User: This nanobody is designed against a DinB-like domain-containing protein from Bacilli. How does it sit?

Target: MNKKEMLLEECETSLAALLNRINSIPTRKRSLSIEADQRDKNFRDVLMHVCEWQAMLERWYREGMDGDLPAMPAPGYKWRDLALLNQQIWTNYQDVTLHHALKKLKLSHARVIRLIECHTNEELTTKKHFKWTKSSDLYTYFAANTFQHYRWALKACDIIALKIEKNIRMEKVK

Starting design: EVQLVESGGGVVQPGGSLRLSCVASRITVDIRVDAWYRQTPGNQRDWLATINPFGEIYYADSVKGRFTVSRDNAKNTVYLQMNSLRPEDTALYYCRDRINGYWGQGTLVTVSS

Structure prediction before any mutation:
């Protein structure tokens, strides 16, 4: 399989794994927030973080393919400001439900998959082919915001799920 | 508990070199150390370098050309190679995982004749 085909397969399998982990928690418990020394407290926080990064990727792609140099990672933020940006993203989505976050991620994933499908394997994997991806390639930008980010999200959700599962066990003992 | 652990600090003369390492003490999340900072007593932490999600590396002007960041993903370790050290580089050096919000504990570098 070439890198494009591997990318598309990795996107599908990693998203499925993430969704399966969340779905393994009973519906009545899925929206619980945990007590933890970390930014993301529940599944919604993790999912909206991934969604927003995909929205940023789509903006960079759109502007970049139109011939502009998009502000990266976002207007008003430099890469040195990443922690502040991620905290702002977290703050912005506190009113979104888990149900809506799941729907938004599935739609966002589908949009990014369509973008990947529009390019040949050579276009995806040729470094410096597009000015807006700088010294890298389009594959790296897509991979970072799809299967690599879904793998991160799975690990983050696993921590949340384990704490929820512990609470469920403690309720049964009582 | 997840901890980032810096090592490799010490005492060196001006013009000397040191190589700092940063490693996660326990893997319970996908730890991605992506930045280095330093701090002098009574001051805020100063940003030194960042690795963005695409592997592109950015440096503060004060260290560009003298400091180099590298990553060994197999060892889950990030390095800071510090060359041409100056007395003003004396500080407590921290690594950070900015995606997950973790700080390291710091390693002391002293540049003194």
């Amino acid at each position: 399989m070439n890198k494009k085909e591997m990318l598309l397969e990795e996107c599908e399998t990693s998203l499925a794994a993430l969704l399966n982990r969340i779905n393994s928690i009973p519906t009545r418990k899925r929206s619980l927030s945990i007590e933890a020394d970390q930014r993301d407290k529940n599944f919604r926080d993790v999912l909206m973080h991934v969604c927003e990064w995909q929205a940023m990727l789509e903006r960079w792609y759109r502007e970049g393919m139109d011939g502009d140099l998009p502000a990266m990672p976002a207007p008003g933020y430099k890469w040195r400001d990443l922690a502040l940006l991620n905290q702002q993203i977290w703050t912005n989505y506190q009113d979104v439900t888990l149900h809506h976050a799941l729907k938004k991620l599935k739609l966002s994933h589908a949009r990014v998959i369509r973008l990947i499908e529009c390019h040949t394997n050579e276009e995806l994997t040729t470094k410096k082919h597009f000015k807006w991806t700088k010294s890298s390639d389009l594959y790296t930008y897509f991979a970072a915001n799809t299967f690599q980010h879904y793998r991160w999200a799975l690990k983050a959700c696993d921590i949340i799920a384990l704490k929820i599962e512990k609470n469920i066990r403690m309720e049964k003992v009582k | 508990e997840v901890q980032l652990v810096e090592s490799g600090g010490g005492v060196v003369q001006p013009g000397g070199s040191l190589r700092l390492s940063c490693v996660a003490s326990r893997i319970t999340v996908d730890i991605r150390v992506d930045a280095w900072y330093r701090q002098t007593p009574g001051n805020q932490r100063d940003w030194l370098a960042t690795i963005n999600p695409f592997g592109e590396i950015y440096y503060a002007d004060s260290v560009k050309g003298r400091f180099t960041v590298s990553r060994d993903n197999a060892k889950n370790t990030v390095y800071l190679q510090m060359n041409s050290l100056r007395p003003e580089d004396t500080a407590l050096y921290y690594c950070r995982d900015r995606i997950n919000g973790y700080w390291g504990q710091g390693t002391l570098v002293t540049v003194s004749s």

Model: The binder's CDR2 gathers T50, N52, P53, F54 and Y58 around target W79. In CDR3, R98 touches target W79 and L82, while I99 and N100 reach target W152. In CDR1, D30 forms a salt bridge with target K155. No binder here has been made or tested; structures and outcomes alike are computed.

User: With that as the baseline, how would binding shift with E56W?

Model: It is predicted to weaken. Binder E56 hydrogen-bonds to target Y141, and tryptophan replaces its carboxylate with a bulky ring, which may forfeit that bond. The variant cannot be placed reliably, so E56 stays.

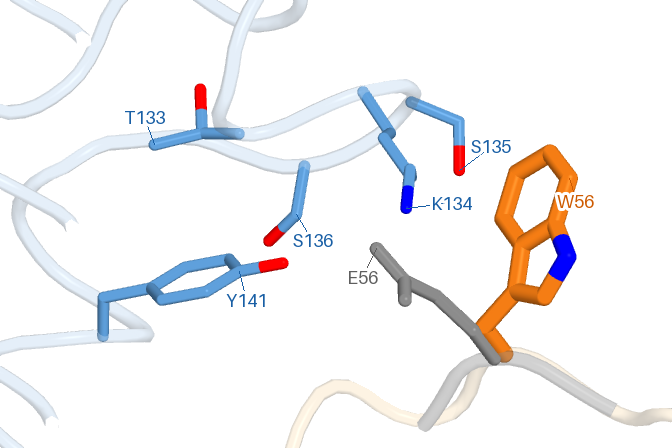
E56W overlaid on the baseline pose near target K134 and Y141, with the old side chain gray, the new one orange and target residues blue. Throughout, dashed lines are the polar contacts of just the one model drawn; a bond that most other predictions lack is treated as absent in the text.

User: Is the design with T28S, F54L and Y102D worse at binding than the baseline?

Model: Yes, it is predicted to be worse, with no dependable pose. Binder T28 and Y102 have little or no contact, whereas F54 nestles among target W60, W79, T140, Y141 and A144. Losing that ring is the likeliest cause, though it is not isolated.

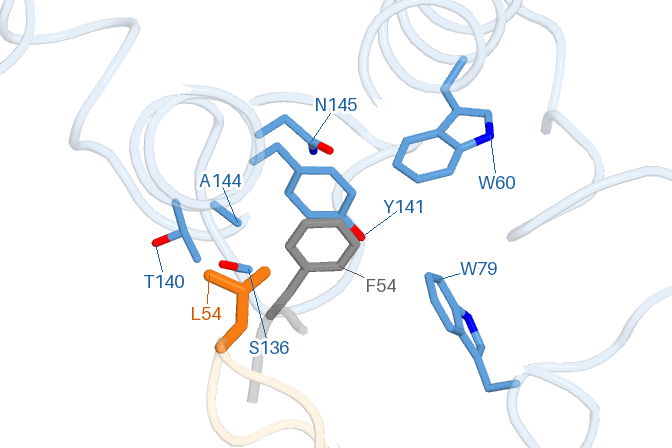
F54L overlaid on the baseline pose among target W60, W79 and Y141.

User: Should I99N go into affinity maturation?

Model: Yes; it greatly boosts predicted binding and becomes the baseline. Both residues hydrogen-bond through their backbone to target R39 and lie against target W152, so the contacts don't explain the gain. Perhaps this site prefers a polar side chain.

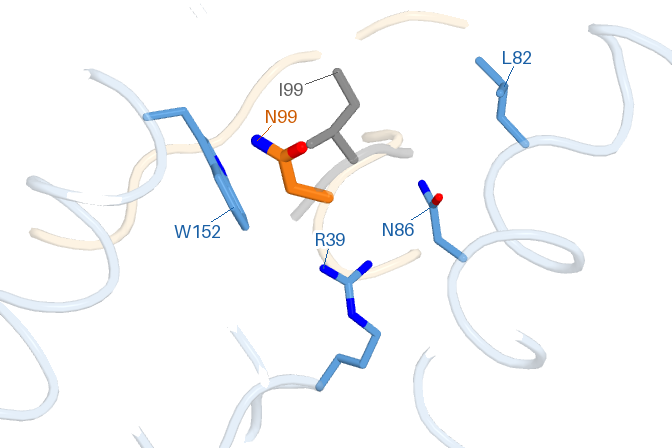
I99N beside target R39, N86 and W152.

User: How does D34Q stack up against the new baseline?

Model: Far behind on predicted binding. Binder D34, in CDR1, only grazes target L82, and the variant has no reliable placement, leaving the loss unexplained.

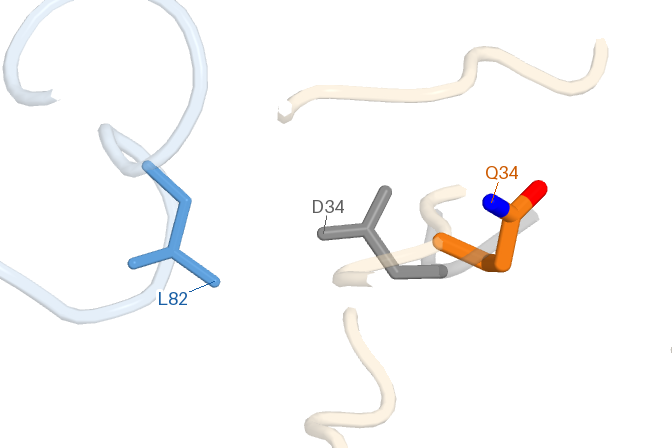
D34Q overlaid on the baseline pose near target L82.

User: What would P53Y do to binding?

Model: It is expected to weaken it sharply. Binder P53 rests against target W53 and W79. Tyrosine may be too large there, or the loop may need proline's rigidity; there is no trustworthy pose to settle it.

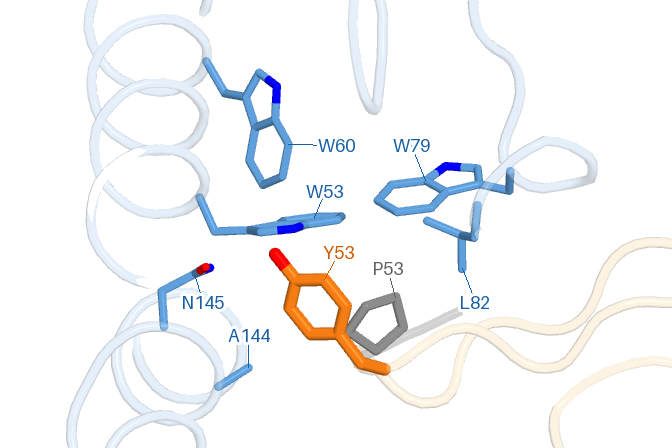
P53Y overlaid on the baseline pose near target W53 and W79.

User: Does combining D30G, I31F and R98S make a worse binder?

Model: No, predicted binding improves, and all three join the baseline. The pose shifts. Binder I31 has no consistent contact, but F31 meets target W53, A144 and H149, plausibly a good setting for an aromatic ring. G30 gives up D30's contact with target W152 and just brushes target Q148, while S98, like R98, touches target L82. Binder V33 now also reaches L82, and binder N99 gains hydrogen bonds to target H49 and N86. No single substitution can take the credit.

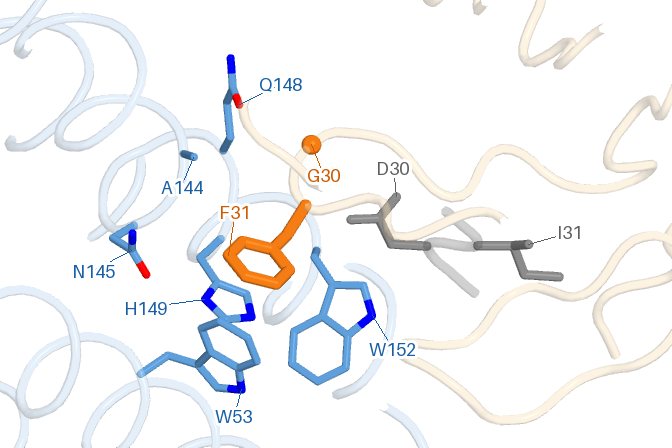
I31F and D30G near target W53, A144, Q148 and H149, with the old binder overlaid on the new pose.

User: Should F31N, S98Q and N99D go forward together?

Model: No; they undermine modelled binding. Binder N31 merely skims target A144 and H149, and D99 keeps only its backbone bonds to target R39 and N86. Binder N100 also loses its bond to target W152. New bonds from Q98 to the target backbone at R80 and A83 apparently fail to compensate.

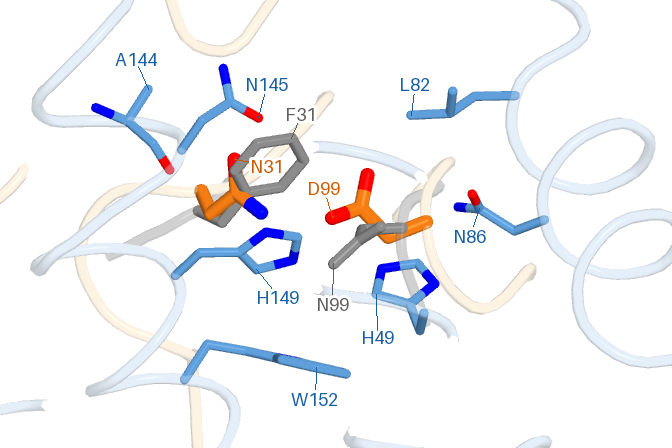
N99D and F31N near target H49, N86, A144 and H149.

User: Where does N52V stand against the baseline?

Model: Far behind, by prediction. Valine still touches target W79, but binder P53 loses that contact, and the hydrogen bonds from binder E56 to target Y141 and binder N99 to target H49 disappear. The branched side chain may disturb how CDR2 sits.

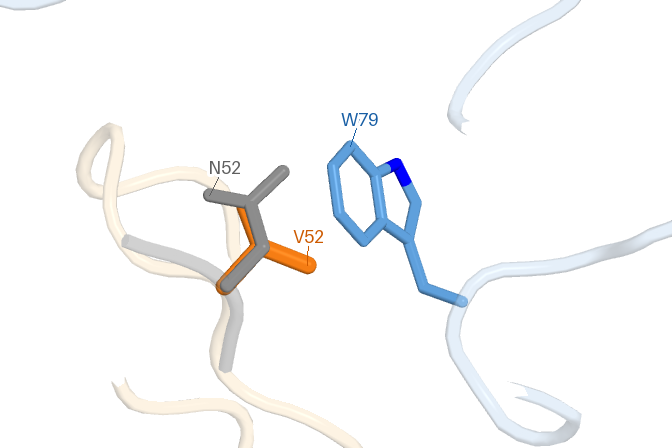
N52V beside target W79.

User: How would binding shift with F31V, S98L and N99T?

Model: Probably not at all, by prediction, so the baseline stands. Binder V31 contacts target A144 and Q148 instead of the aromatic residues, L98 keeps target L82, and T99 lacks N99's hydrogen bonds. The contacts don't show what offsets these losses.

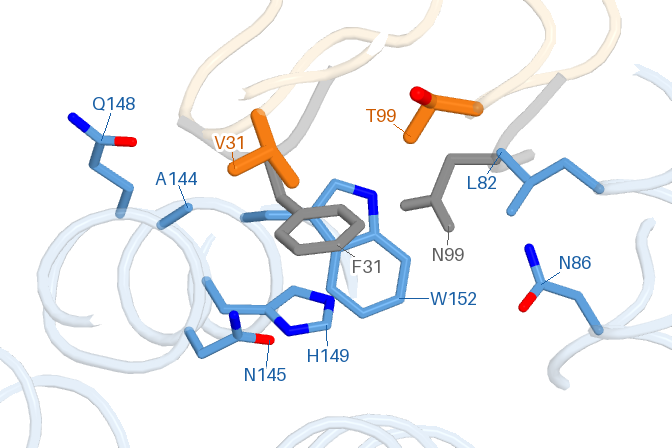
F31V and N99T near target L82, A144, Q148 and W152.

User: Is R96I worse at binding than the baseline?

Model: No, it is computed to be equivalent, and is not carried forward. Either side chain at this CDR3 position hardly reaches target A83, which may explain the tolerance, although some hydrogen bonds rearrange elsewhere.

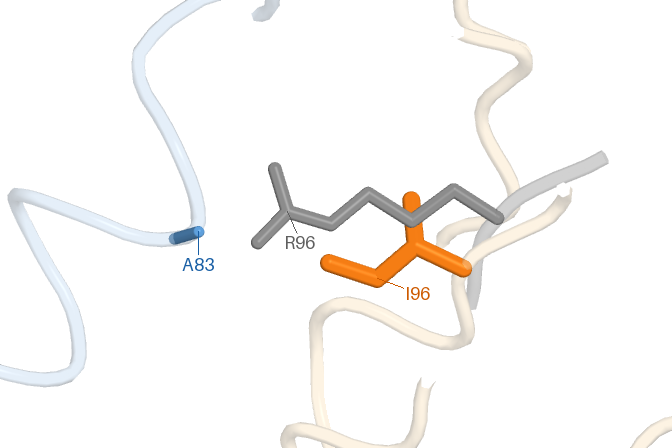
R96I near target A83.

User: Do N52R, Y58F and N99L belong in the maturation round?

Model: No; together they badly undermine predicted binding and leave no credible pose. Binder Y58 loses the hydroxyl that can bond to target K134, N99 loses the amide that bonds to target H49 and N86, and arginine may crowd target W79. Any of these could contribute.

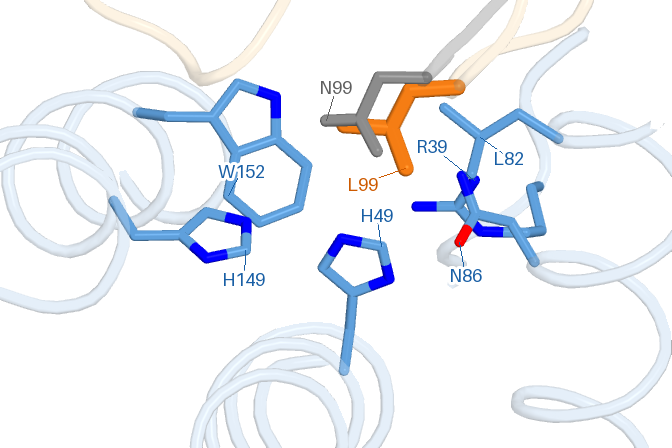
N99L overlaid on the baseline pose near target R39, H49 and N86.

User: How does the design with T50V, Y58T and N99A compare?

Model: It trails the baseline in predicted binding. Binder V50 still meets target W79, but the shorter T58 loses target W79 and K134. A99 retains only backbone bonds to target R39 and N86, and binder F31 loses its packing. The blame cannot be apportioned.

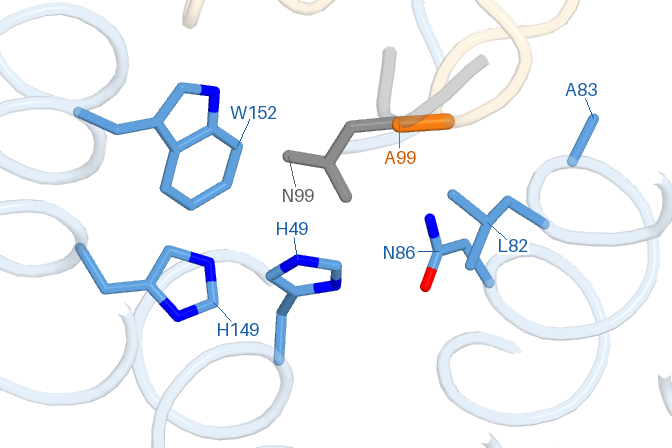
N99A near target H49, N86 and W152.

User: How would binding respond to N99D alone?

Model: It would likely weaken, by prediction. Aspartate keeps the bonds to target R39 and N86 but not H49. Binder S98 also loses target L82, and N100 its bond to target W152. Since the shape hardly changes, the negative charge or missing amide donor is probably responsible.

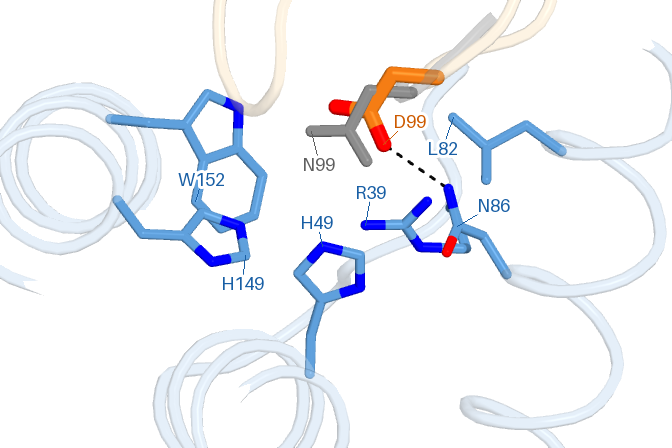
N99D among target R39, H49 and N86.

User: Is the design with N52G, F54D and Y102L a worse binder?

Model: Yes, far worse in the predictions, with a shifted pose. Binder D54 trades the aromatic cluster for a salt bridge to target K134, G52 scarcely reaches target W79, and L102 has no lasting contact. Binder F31 moves onto target W60, W79 and Y141, suggesting that this patch favors a ring.

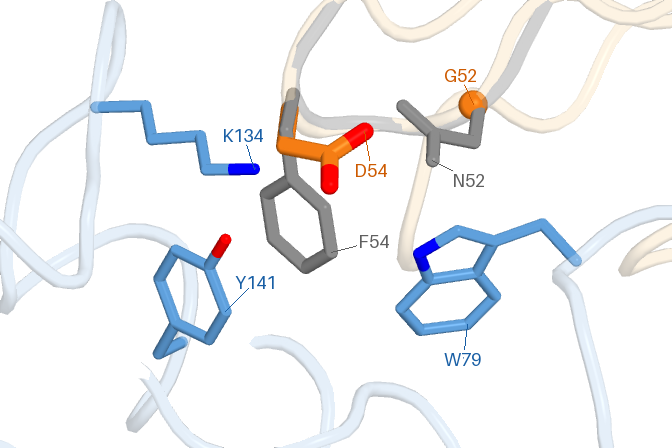
F54D and N52G near target W79, K134 and Y141, with the old binder overlaid on the new pose.

User: Should N52S be taken into maturation?

Model: No; it lowers predicted binding. Serine keeps the contact with target W79, yet binder N99 loses its bond to target H49 and its backbone bond to target N86. As with valine, touching W79 seems insufficient; asparagine may help position the wider interface.

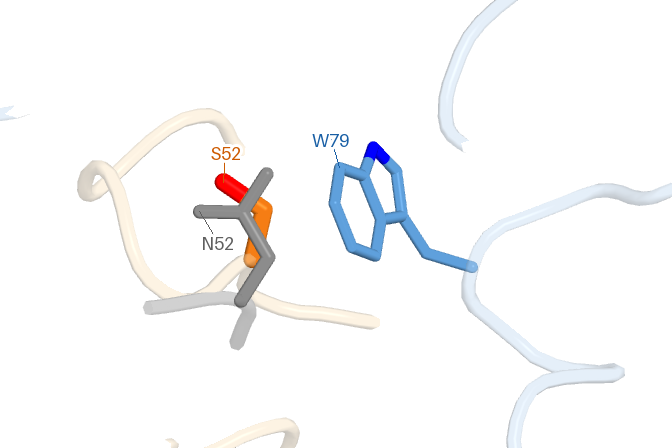
N52S beside target W79.

User: How does Y102N measure up?

Model: Roughly level in computed binding, so Y102 stays. This binder tyrosine only brushes target D37 and Q38, and asparagine makes no stable contact, so there seems little to lose.

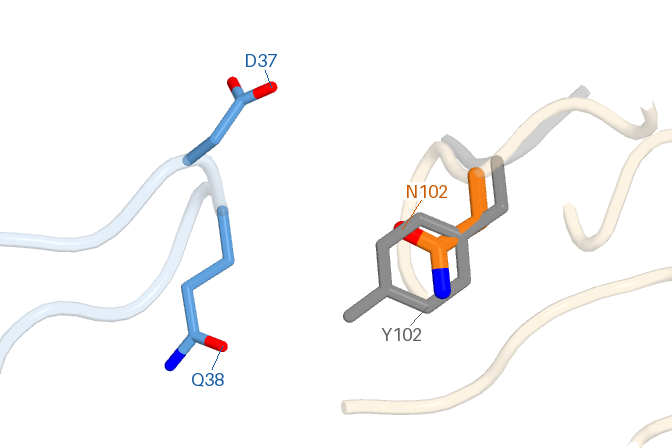
Y102N near target D37 and Q38.

User: How would binding change with N100S?

Model: It is predicted to strengthen, and the substitution is kept. Both side chains hydrogen-bond to target W152, so the smaller serine may act through its neighbors. Binder N99 gains a bond to target H149 and packing against W152, while its bonds to target N86 give way to one from binder S98's backbone.

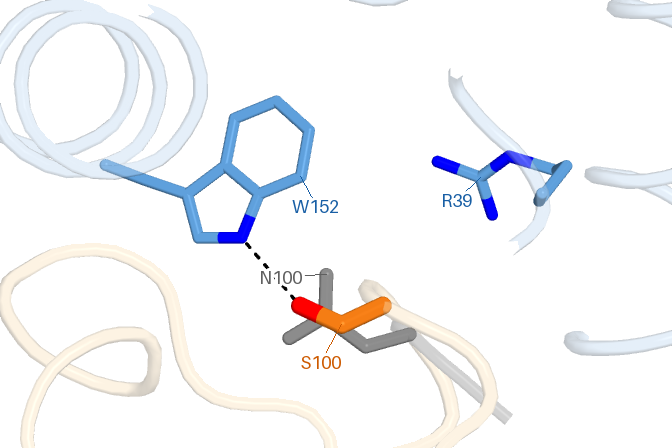
N100S near target R39 and W152.

User: Which design is best overall?

Model: The one carrying D30G, I31F, R98S, I99N and N100S. It has a confidently modelled interface and is predicted to bind far better than the start.

Final design: EVQLVESGGGVVQPGGSLRLSCVASRITVGFRVDAWYRQTPGNQRDWLATINPFGEIYYADSVKGRFTVSRDNAKNTVYLQMNSLRPEDTALYYCRDSNSGYWGQGTLVTVSS

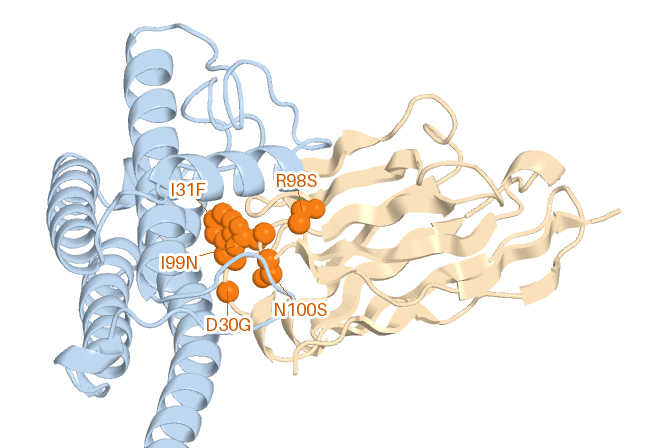
The final complex, with the target pale blue, the binder pale orange and the substituted side chains as orange spheres.

User: What does this target want from a binder?

Model: The predictions favor an intact CDR2 around target W79: asparagine at binder position 52, proline at 53, phenylalanine at 54 for the aromatic cluster, E56 bonding to target Y141 and Y58 to target K134. In CDR3 they favor small, neutral, polar side chains, above all N99 near target H49 and H149, with S100 at target W152. Binder F31 appears to suit target W53, A144 and H149, though its gain comes only alongside G30 and S98.

Binder positions 96 and 102 tolerate the single substitutions tried. The predictions argue against bulky rings at 53 or 56, replacing N52, glutamine at 34 and aspartate at 99, and both designs lacking F54 fall behind.